# Designing a minibinder against Paramecium CIAO1

The target is the probable cytosolic iron-sulfur protein assembly protein CIAO1 homolog from Paramecium. Its site consists of strands and adjoining loops, where acidic side chains lie among hydrophobic ones.

Target sequence: MNCQLLKDHKERVWQVAWHPNGQILASCSSDKTIKLWQLMNDQYKLIQTLDECHTKSVRSVSFSKDGQFLASGGFDTVVGVWMYDGSKYKLIQQLEGHESEVKGVAWSADSNYLASCGRDKTVWIWDHEDLEFSCNCVLQAHDEDVKCIKWKDTTLYSGSYDNSVIRYTYGEDDEWDHKQFQIEHQSTIWSIDIFNKLLLTTSADCTAKVFSIQDGTLKPIQTLQGFHKEPIYSGSFSYDGLYFALGSADNKISVFKKDAIDELGYPHYALDQIFKDAFEFDVNCVAFNPKNYLLATCSDDENIKVFNLQL

Starting binder, 65 residues: VTEEQRRIYEEMLEILREIMRTLRELLRLVVRAGPSPKNKEIYDILIEMVKIVQGLMVLIKEAME

Co-folded model of the target and the binder:
């Protein structure tokens, strides 16, 4: 198992996120910090610790597609916005409004919108003008905690403790519409990832599901069952959709490879690898690099590991 | 839903969209004004107004269906 260990956080690491250039990795932790790691001569080096914003665990982190911004969400109910100044990321704003823990942050593909979600059952959409971020809308569509959000271009998807997925679409009337999809997960939706027209969900029911995004619906394509005996907290497609990886409370990482395309053009994914002893504790996040097959992963055991799948 | 009812609901939605645009501008101005206890109170009230107006727009759209 070829991997690099990134060790500097003092408490569990909740999430990792790649910069769009594929060279910088962000990590966020219960130690109240965000750390930035840079690939230098085939080794990741800690280049910045962002500790100016959050007074509690940092749960989520996301780079904007243009690399100009980083967003962070914390259990202190705050969303941090950080801006690259040519050498470092600097805190430029703290967004208030969530009434409980922020569980996820994500940038739209055009970098014009930031979304946040949380335990208060809401999804917030923030816009910005002249580097001033402000609330565009507050979406109260879910019945329970919102655990994850992900953009497909300018369409937003959320997953929740209420076992549902909701899609949010910006209309010509300058307002966000939403549509709930009943999907057959039996418990919490922990993560959503999207590649082209494919949507991957992971759940506390120990399964993952792949859907085709179609106008008006999510068409089920595949259920990944029996590979994990504990909740699956995270899933990620590779940049080209050839692989996806799952991370679980059973301390394991599974990697699936596309091995077929059916008559309708839908892919099938088969197990390629299992990392049975990936971490000592829960795997909280898996994230494929946007440019290659590096897989960043993090755990409750305070560690980050970057695997090279050697493809 | 009659043609006249539909026209009335569409007019109500347009008015509410204008209210939303105004609330967003007020929110931006409060943020620009900076932190203070009074500005926090104003901000919290504006957020509640956003939630109420958005909720009302949803109800009107449902009534048109």

All structures and binding changes here are computed, and none has been checked by experiment. Replacements are always in the binder, and each trial is made from, and compared with, the best design so far.

## Trial 1: Ile19Met/Gln54His/Met57Gln

Problem: Ile19 has no steady contact, Gln54 meets target Cys137 and hydrogen-bonds to the Val138 backbone, and Met57 rests on target Glu175. Might this variant be expected to bind more poorly?

Solution: No, predicted binding is similar, so the starting design stays. His54 lacks the hydrogen bond but lies against target Cys137, Leu139 and Trp176. Gln57 only grazes target Glu175, and Met19 makes no steady contact. Gains and losses may cancel.

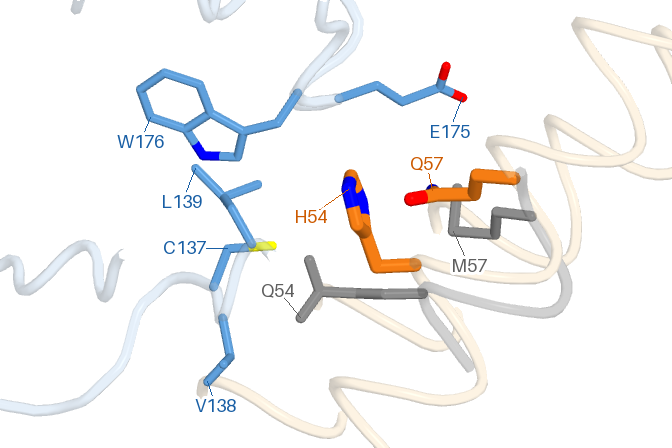
Gln54His and Met57Gln near target Cys137, Leu139, Glu175 and Trp176, with old side chains gray, new ones orange and target residues blue. The close-ups each come from a single predicted structure, whose polar contacts are dashed; the description keeps to bonds found in a majority of the models.

## Trial 2: Leu27Met/Lys61Val

Problem: Leu27 brushes target Ser134 and Cys135, while Lys61 forms salt bridges with target Asp173 and Asp177. Would one anticipate a drop in predicted binding?

Solution: Yes, predicted binding is far weaker, with no reliable placement of the binder. Valine cannot pair with aspartate, though the flexible methionine may also contribute.

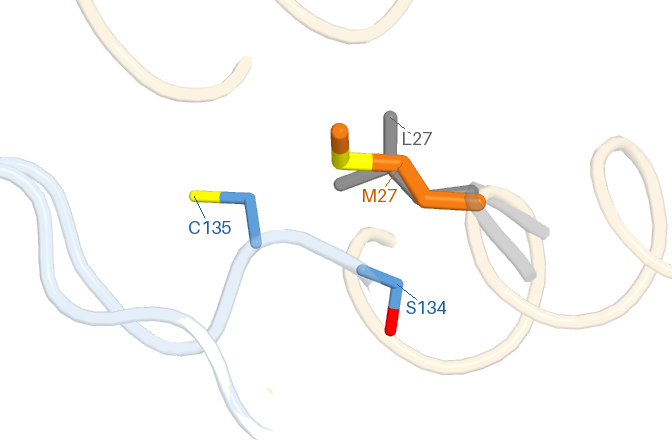
Leu27Met beside target Ser134 and Cys135.

## Trial 3: Arg17Met/Tyr43Val/Ile47Leu

Problem: Arg17 pairs with target Asp173, Tyr43 leans on target Glu96 and hydrogen-bonds to its backbone, and Ile47 sits against target Trp124 and Cys135. State whether the replacements are expected to favor binding.

Solution: They are predicted to be strongly unfavorable, leaving the binding mode uncertain. A charge, a hydrogen-bond donor and a hydrophobic shape change together, so any could be responsible.

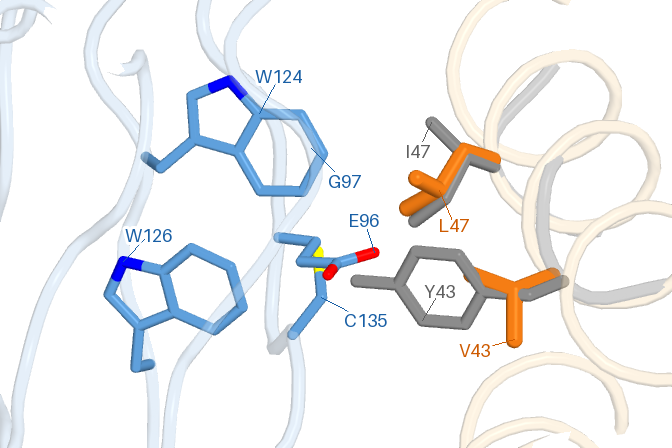
Ile47Leu and Tyr43Val, laid onto the earlier pose, near target Glu96, Trp124 and Cys135.

## Trial 4: Arg24Leu/Arg28Asn/Gln54Trp

Problem: Arg24 bonds to the target's Asn136 backbone and Glu175, and Arg28 to its Asp127, Glu129 and Glu132 backbone. Gln54 contacts target Cys137 and Val138. In your view, is this variant predicted to stick better?

Solution: No, predicted binding is much worse, and no dependable complex emerges. Removing arginines from an acidic surface is a plausible cause, and the tryptophan's own effect cannot be separated.

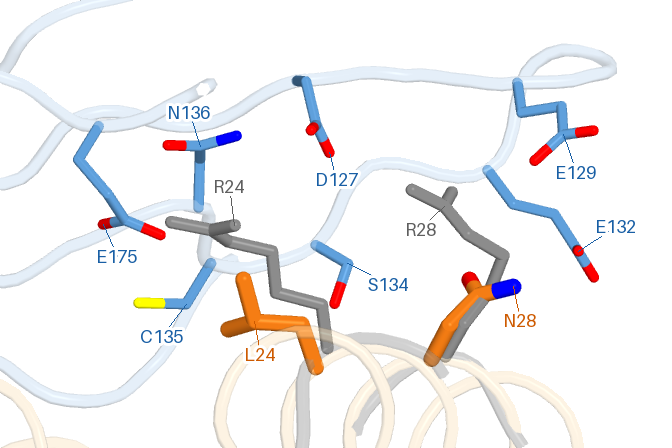
Arg24Leu and Arg28Asn, laid onto the earlier pose, near target Asp127, Glu129, Asn136 and Glu175.

## Trial 5: Tyr43Phe/Lys51Arg

Problem: Tyr43 bonds to the target's Glu96 backbone. Lys51 pairs with target Glu99 and lies along Val138 and Gln140. Does this variant enhance computed binding?

Solution: No, it sharply reduces computed binding, and the binder's position is unresolved. Both replacements look conservative, but phenylalanine lacks the hydrogen-bonding hydroxyl, and arginine's broader tip may not fit where lysine does.

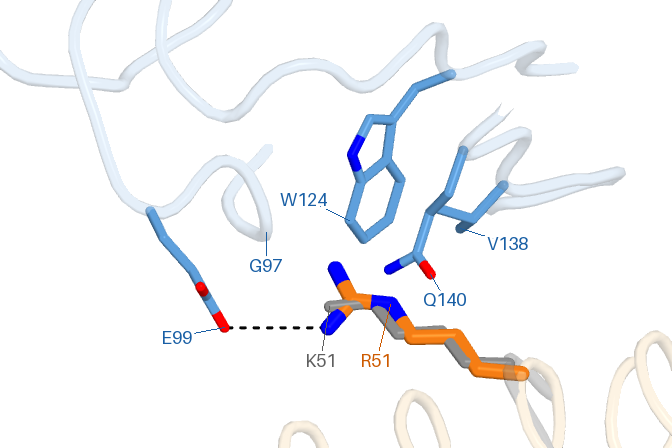
Lys51Arg near target Glu99, Val138 and Gln140.

## Trial 6: Arg24His/Arg32Asn/Gln54Tyr

Problem: Arg24 engages target Asn136 and Glu175, Arg32 pairs with target Glu132, and Gln54 meets target Cys137 and Val138. Might poorer binding be expected?

Solution: Yes, much poorer binding is expected, without a trustworthy arrangement. Histidine and asparagine are shorter than arginine and largely or wholly uncharged, so the salt bridges probably vanish. The tyrosine's share is unknown.

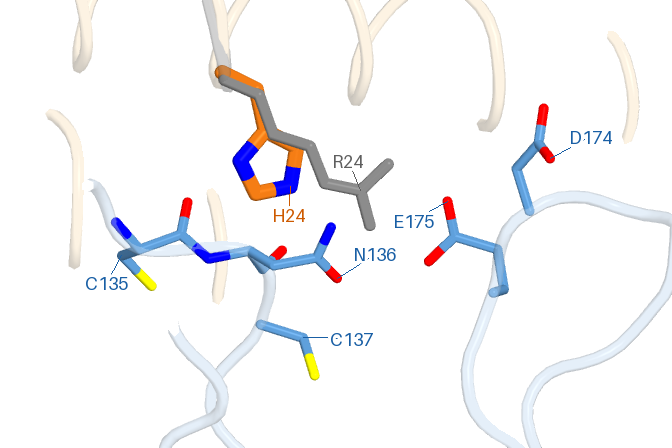
Arg24His, laid onto the earlier pose, near target Asn136, Asp174 and Glu175.

## Trial 7: Arg24Lys/Gln54Met

Problem: Arg24 and Gln54 hydrogen-bond to the target backbone at Asn136 and Val138, respectively. Would this variant be predicted to bind less well?

Solution: Yes, it is predicted to bind far less well, and no clear complex takes shape. Lysine keeps the charge but lacks arginine's flat array of donors, which may matter here. Methionine also gives up a hydrogen bond.

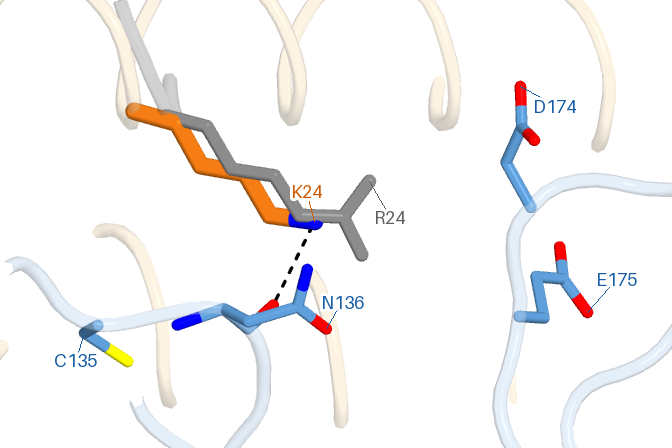
Arg24Lys near target Asn136, Asp174 and Glu175.

## Trial 8: Met20Lys/Glu48Ala/Gln54Asn

Problem: Met20 grazes target Asn136 and Glu175, Glu48 sits near the like charge of target Glu99, and Gln54 reaches target Cys137 and Val138. State whether the replacements are favorable or unfavorable.

Solution: They are modelled as highly unfavorable, with the binder's placement in doubt. Any relief of repulsion is apparently outweighed, perhaps because asparagine is too short or Lys20 crowds the binder's nearby arginines.

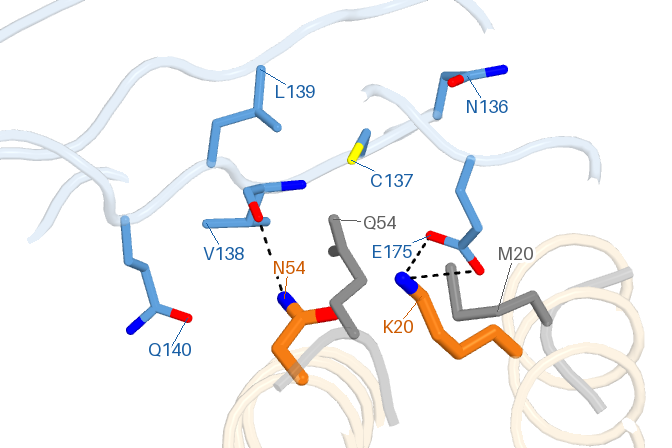
Gln54Asn and Met20Lys near target Asn136, Cys137, Val138 and Glu175.

## Trial 9: Arg21Lys/Arg24His

Problem: Arg21 pairs with target Asp174, and Arg24 with target Glu175 and the Asn136 backbone. Would you expect this variant to stick better?

Solution: No, predicted binding falls steeply, and no convincing fit appears. Every variant lacking Arg24 has fared this way, which suggests that its reach and bonding matter, although it is never replaced alone.

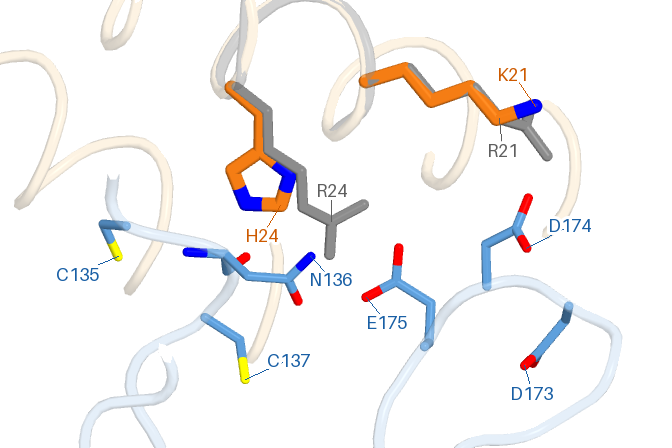
Arg24His and Arg21Lys, laid onto the earlier pose, near target Asn136, Asp174 and Glu175.

## Trial 10: Ile47Leu/Glu48Lys

Problem: Ile47 nestles against target Trp124 and Cys135, and Glu48 lies near target Glu99. Does this variant enhance modelled binding?

Solution: No, modelled binding is greatly reduced, with no secure orientation. Charge reversal ought to suit target Glu99, so leucine's different branching is a suspect, as in trial 3. Lys48 might instead compete with the binder's Lys51.

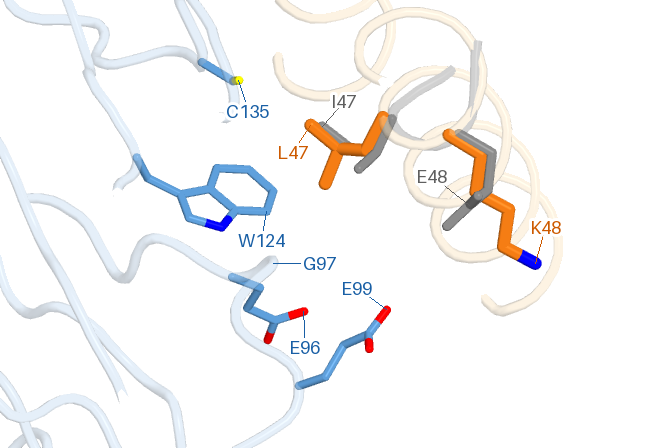
Ile47Leu and Glu48Lys, laid onto the earlier pose, near target Glu99, Trp124 and Cys135.

## Trial 11: Lys40Thr/Tyr43Ala

Problem: Lys40 skims target Glu96, while Tyr43 rests on it and bonds to its backbone. Might this variant be expected to bind more poorly?

Solution: Yes, far poorer binding is expected, and the complex is ill defined. Valine, phenylalanine and alanine at position 43 all lack the hydroxyl, a possible common cause, though each comes with other replacements.

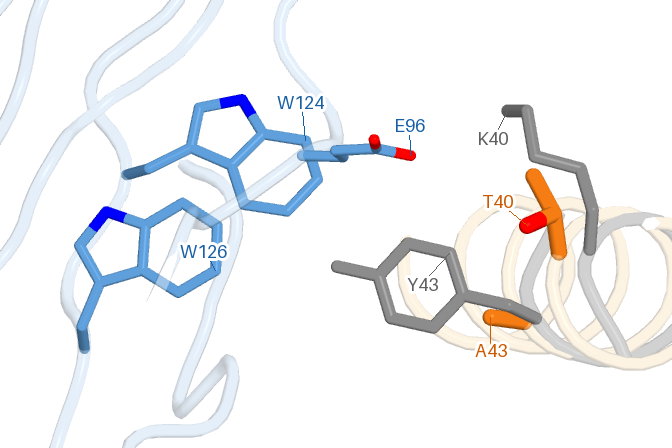
Tyr43Ala and Lys40Thr, laid onto the earlier pose, near target Glu96, Trp124 and Trp126.

## Trial 12: Arg17His/Val31Tyr/Lys61Tyr

Problem: Arg17 and Lys61 both pair with target Asp173, and Val31 lightly contacts target Gln93 and Phe133. Would one anticipate a fall in computed binding?

Solution: Yes, computed binding is much weaker, with no credible docking. Lost positive charge near the acidic loop could explain it, as could tyrosine's bulk at position 31.

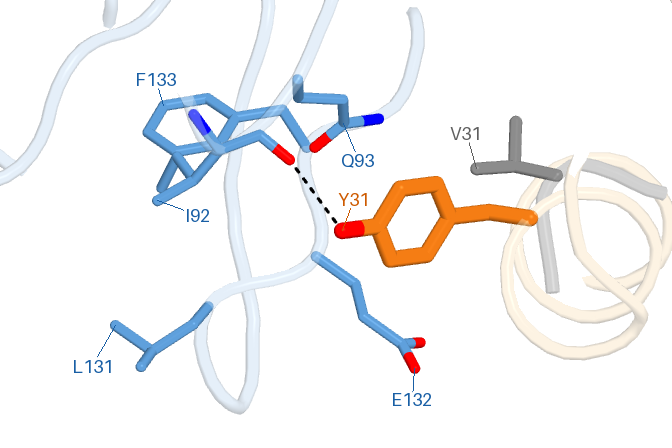
Val31Tyr near target Gln93, Glu132 and Phe133.

## Trial 13: Gln5Glu/Val30Leu/Val50Met

Problem: Gln5, Val30 and Val50 make no steady contact with the target. State whether replacing them is favorable or unfavorable.

Solution: It is predicted to be favorable, and all are carried forward. Met50 reaches target Asn136 and Cys137, plausibly filling space that valine cannot, while Glu5 and Leu30 still make no steady contact. The gain comes although Gln54 loses its bond to target Val138, and Lys61 its bridge to target Asp173.

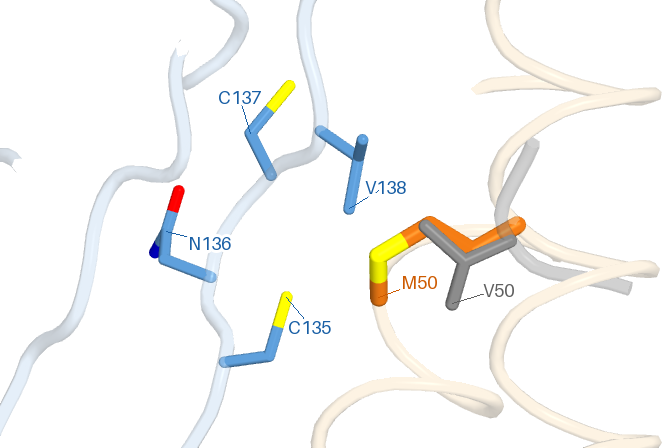
Val50Met near target Cys135, Asn136 and Cys137.

## Trial 14: Val31Pro/Val58Glu

Problem: Val31 brushes target Gln93 and Glu132 through Ser134, and Val58 just reaches target His178. In your view, is this variant predicted to stick better?

Solution: Yes, predicted binding improves, and both replacements are kept. Glu58 lies against target His178 and hydrogen-bonds to it, probably because it is longer than valine and can accept such a bond. Pro31 has no steady contact, so its role is unexplained.

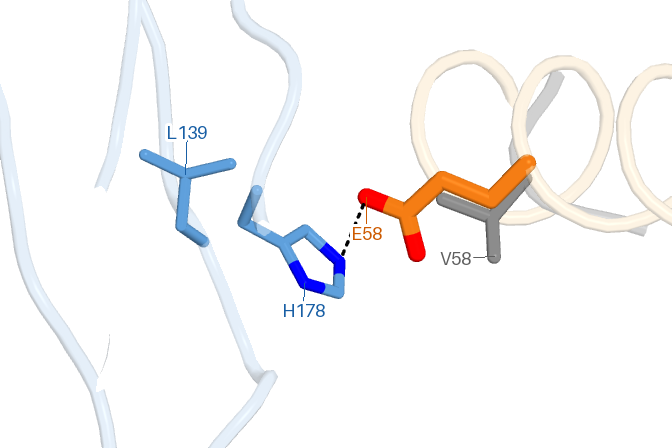
Val58Glu near target Leu139 and His178.

## Trial 15: Glu18Gln/Gln54Trp

Problem: Glu18 has no steady contact. Gln54 now rests on target Cys137 and Leu139 and bonds to the Trp176 backbone. Does this variant enhance computed binding?

Solution: Yes, computed binding is enhanced, and both replacements are kept. Trp54 spreads over target Leu139, Gln140 and Ala141, while Lys51 gains a backbone hydrogen bond to target Gln140 and Lys61 loses its bridge to target Asp177. The broad ring likely helps, although Gln18, still without steady contact, also removes a negative charge. Trial 4 has the same tryptophan, which points toward the lost arginines there.

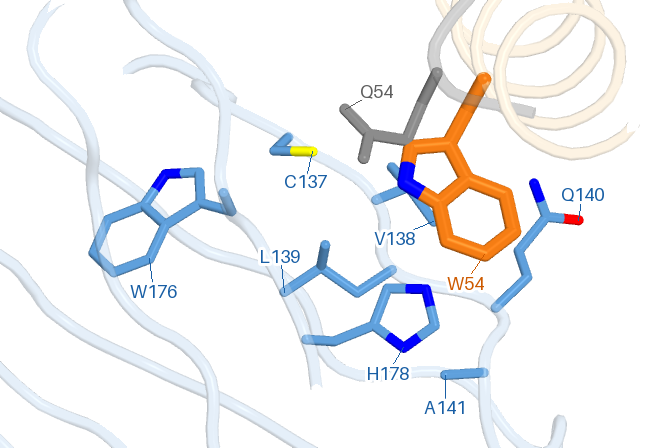
Gln54Trp near target Leu139, Gln140 and Ala141.

## Trial 16: Lys40Arg/Met57Leu

Problem: Lys40 grazes target Glu96, and Met57 rests on target Glu175. Might poorer binding be expected?

Solution: No, similar binding is expected, and neither replacement is kept. Arg40 gains a salt bridge with target Glu96, while Leu57 retains only slight contact with target Glu175. These effects may offset each other.

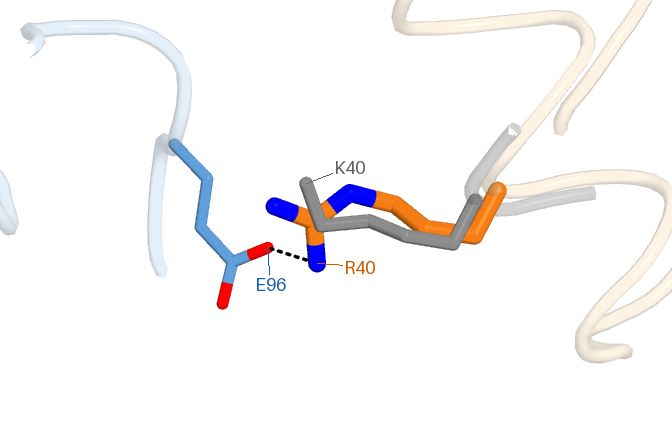
Lys40Arg beside target Glu96.

## What the target wants

The best design, from trial 15, carries Gln5Glu/Glu18Gln/Val30Leu/Val31Pro/Val50Met/Gln54Trp/Val58Glu. It is predicted to bind far better than the start, with a confidently modelled interface.

Final sequence: VTEEERRIYEEMLEILRQIMRTLRELLRLLPRAGPSPKNKEIYDILIEMMKIVWGLMELIKEAME

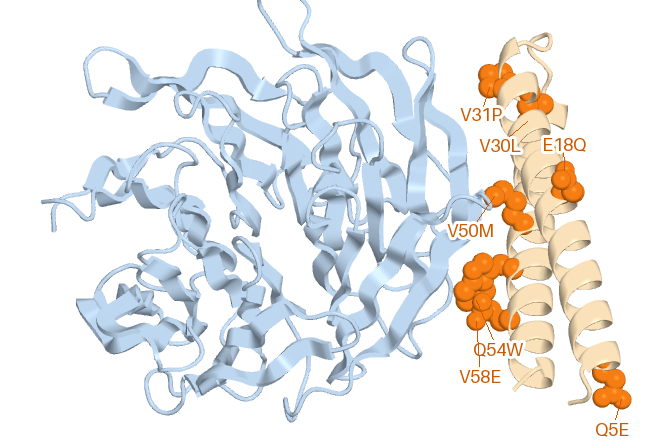
The final complex, with the target pale blue, the binder pale orange and side chains that differ from the start as orange spheres.

On the binder's first helix, the predictions favor arginines at 17, 21, 24 and 28, facing target Asp173, Asp174, Glu175 and Asp127. Arg24 also bonds to the target backbone at Asn136.

On the second helix, they favor keeping Tyr43 for the target's Glu96 backbone, Ile47 for its Trp124 and Cys135, and Lys51 for its Glu99. They also favor longer side chains that add contact: methionine at 50 against the target's Cys135 strand, tryptophan at 54 over its Leu139 to Ala141, and glutamate at 58 for its His178. Position 57 appears more tolerant.

The predictions argue against stripping positive charge from the interface, or assuming that lookalikes such as lysine for arginine, phenylalanine for tyrosine or leucine for isoleucine are safe. Because every trial combines replacements, each preference for a single position remains an inference.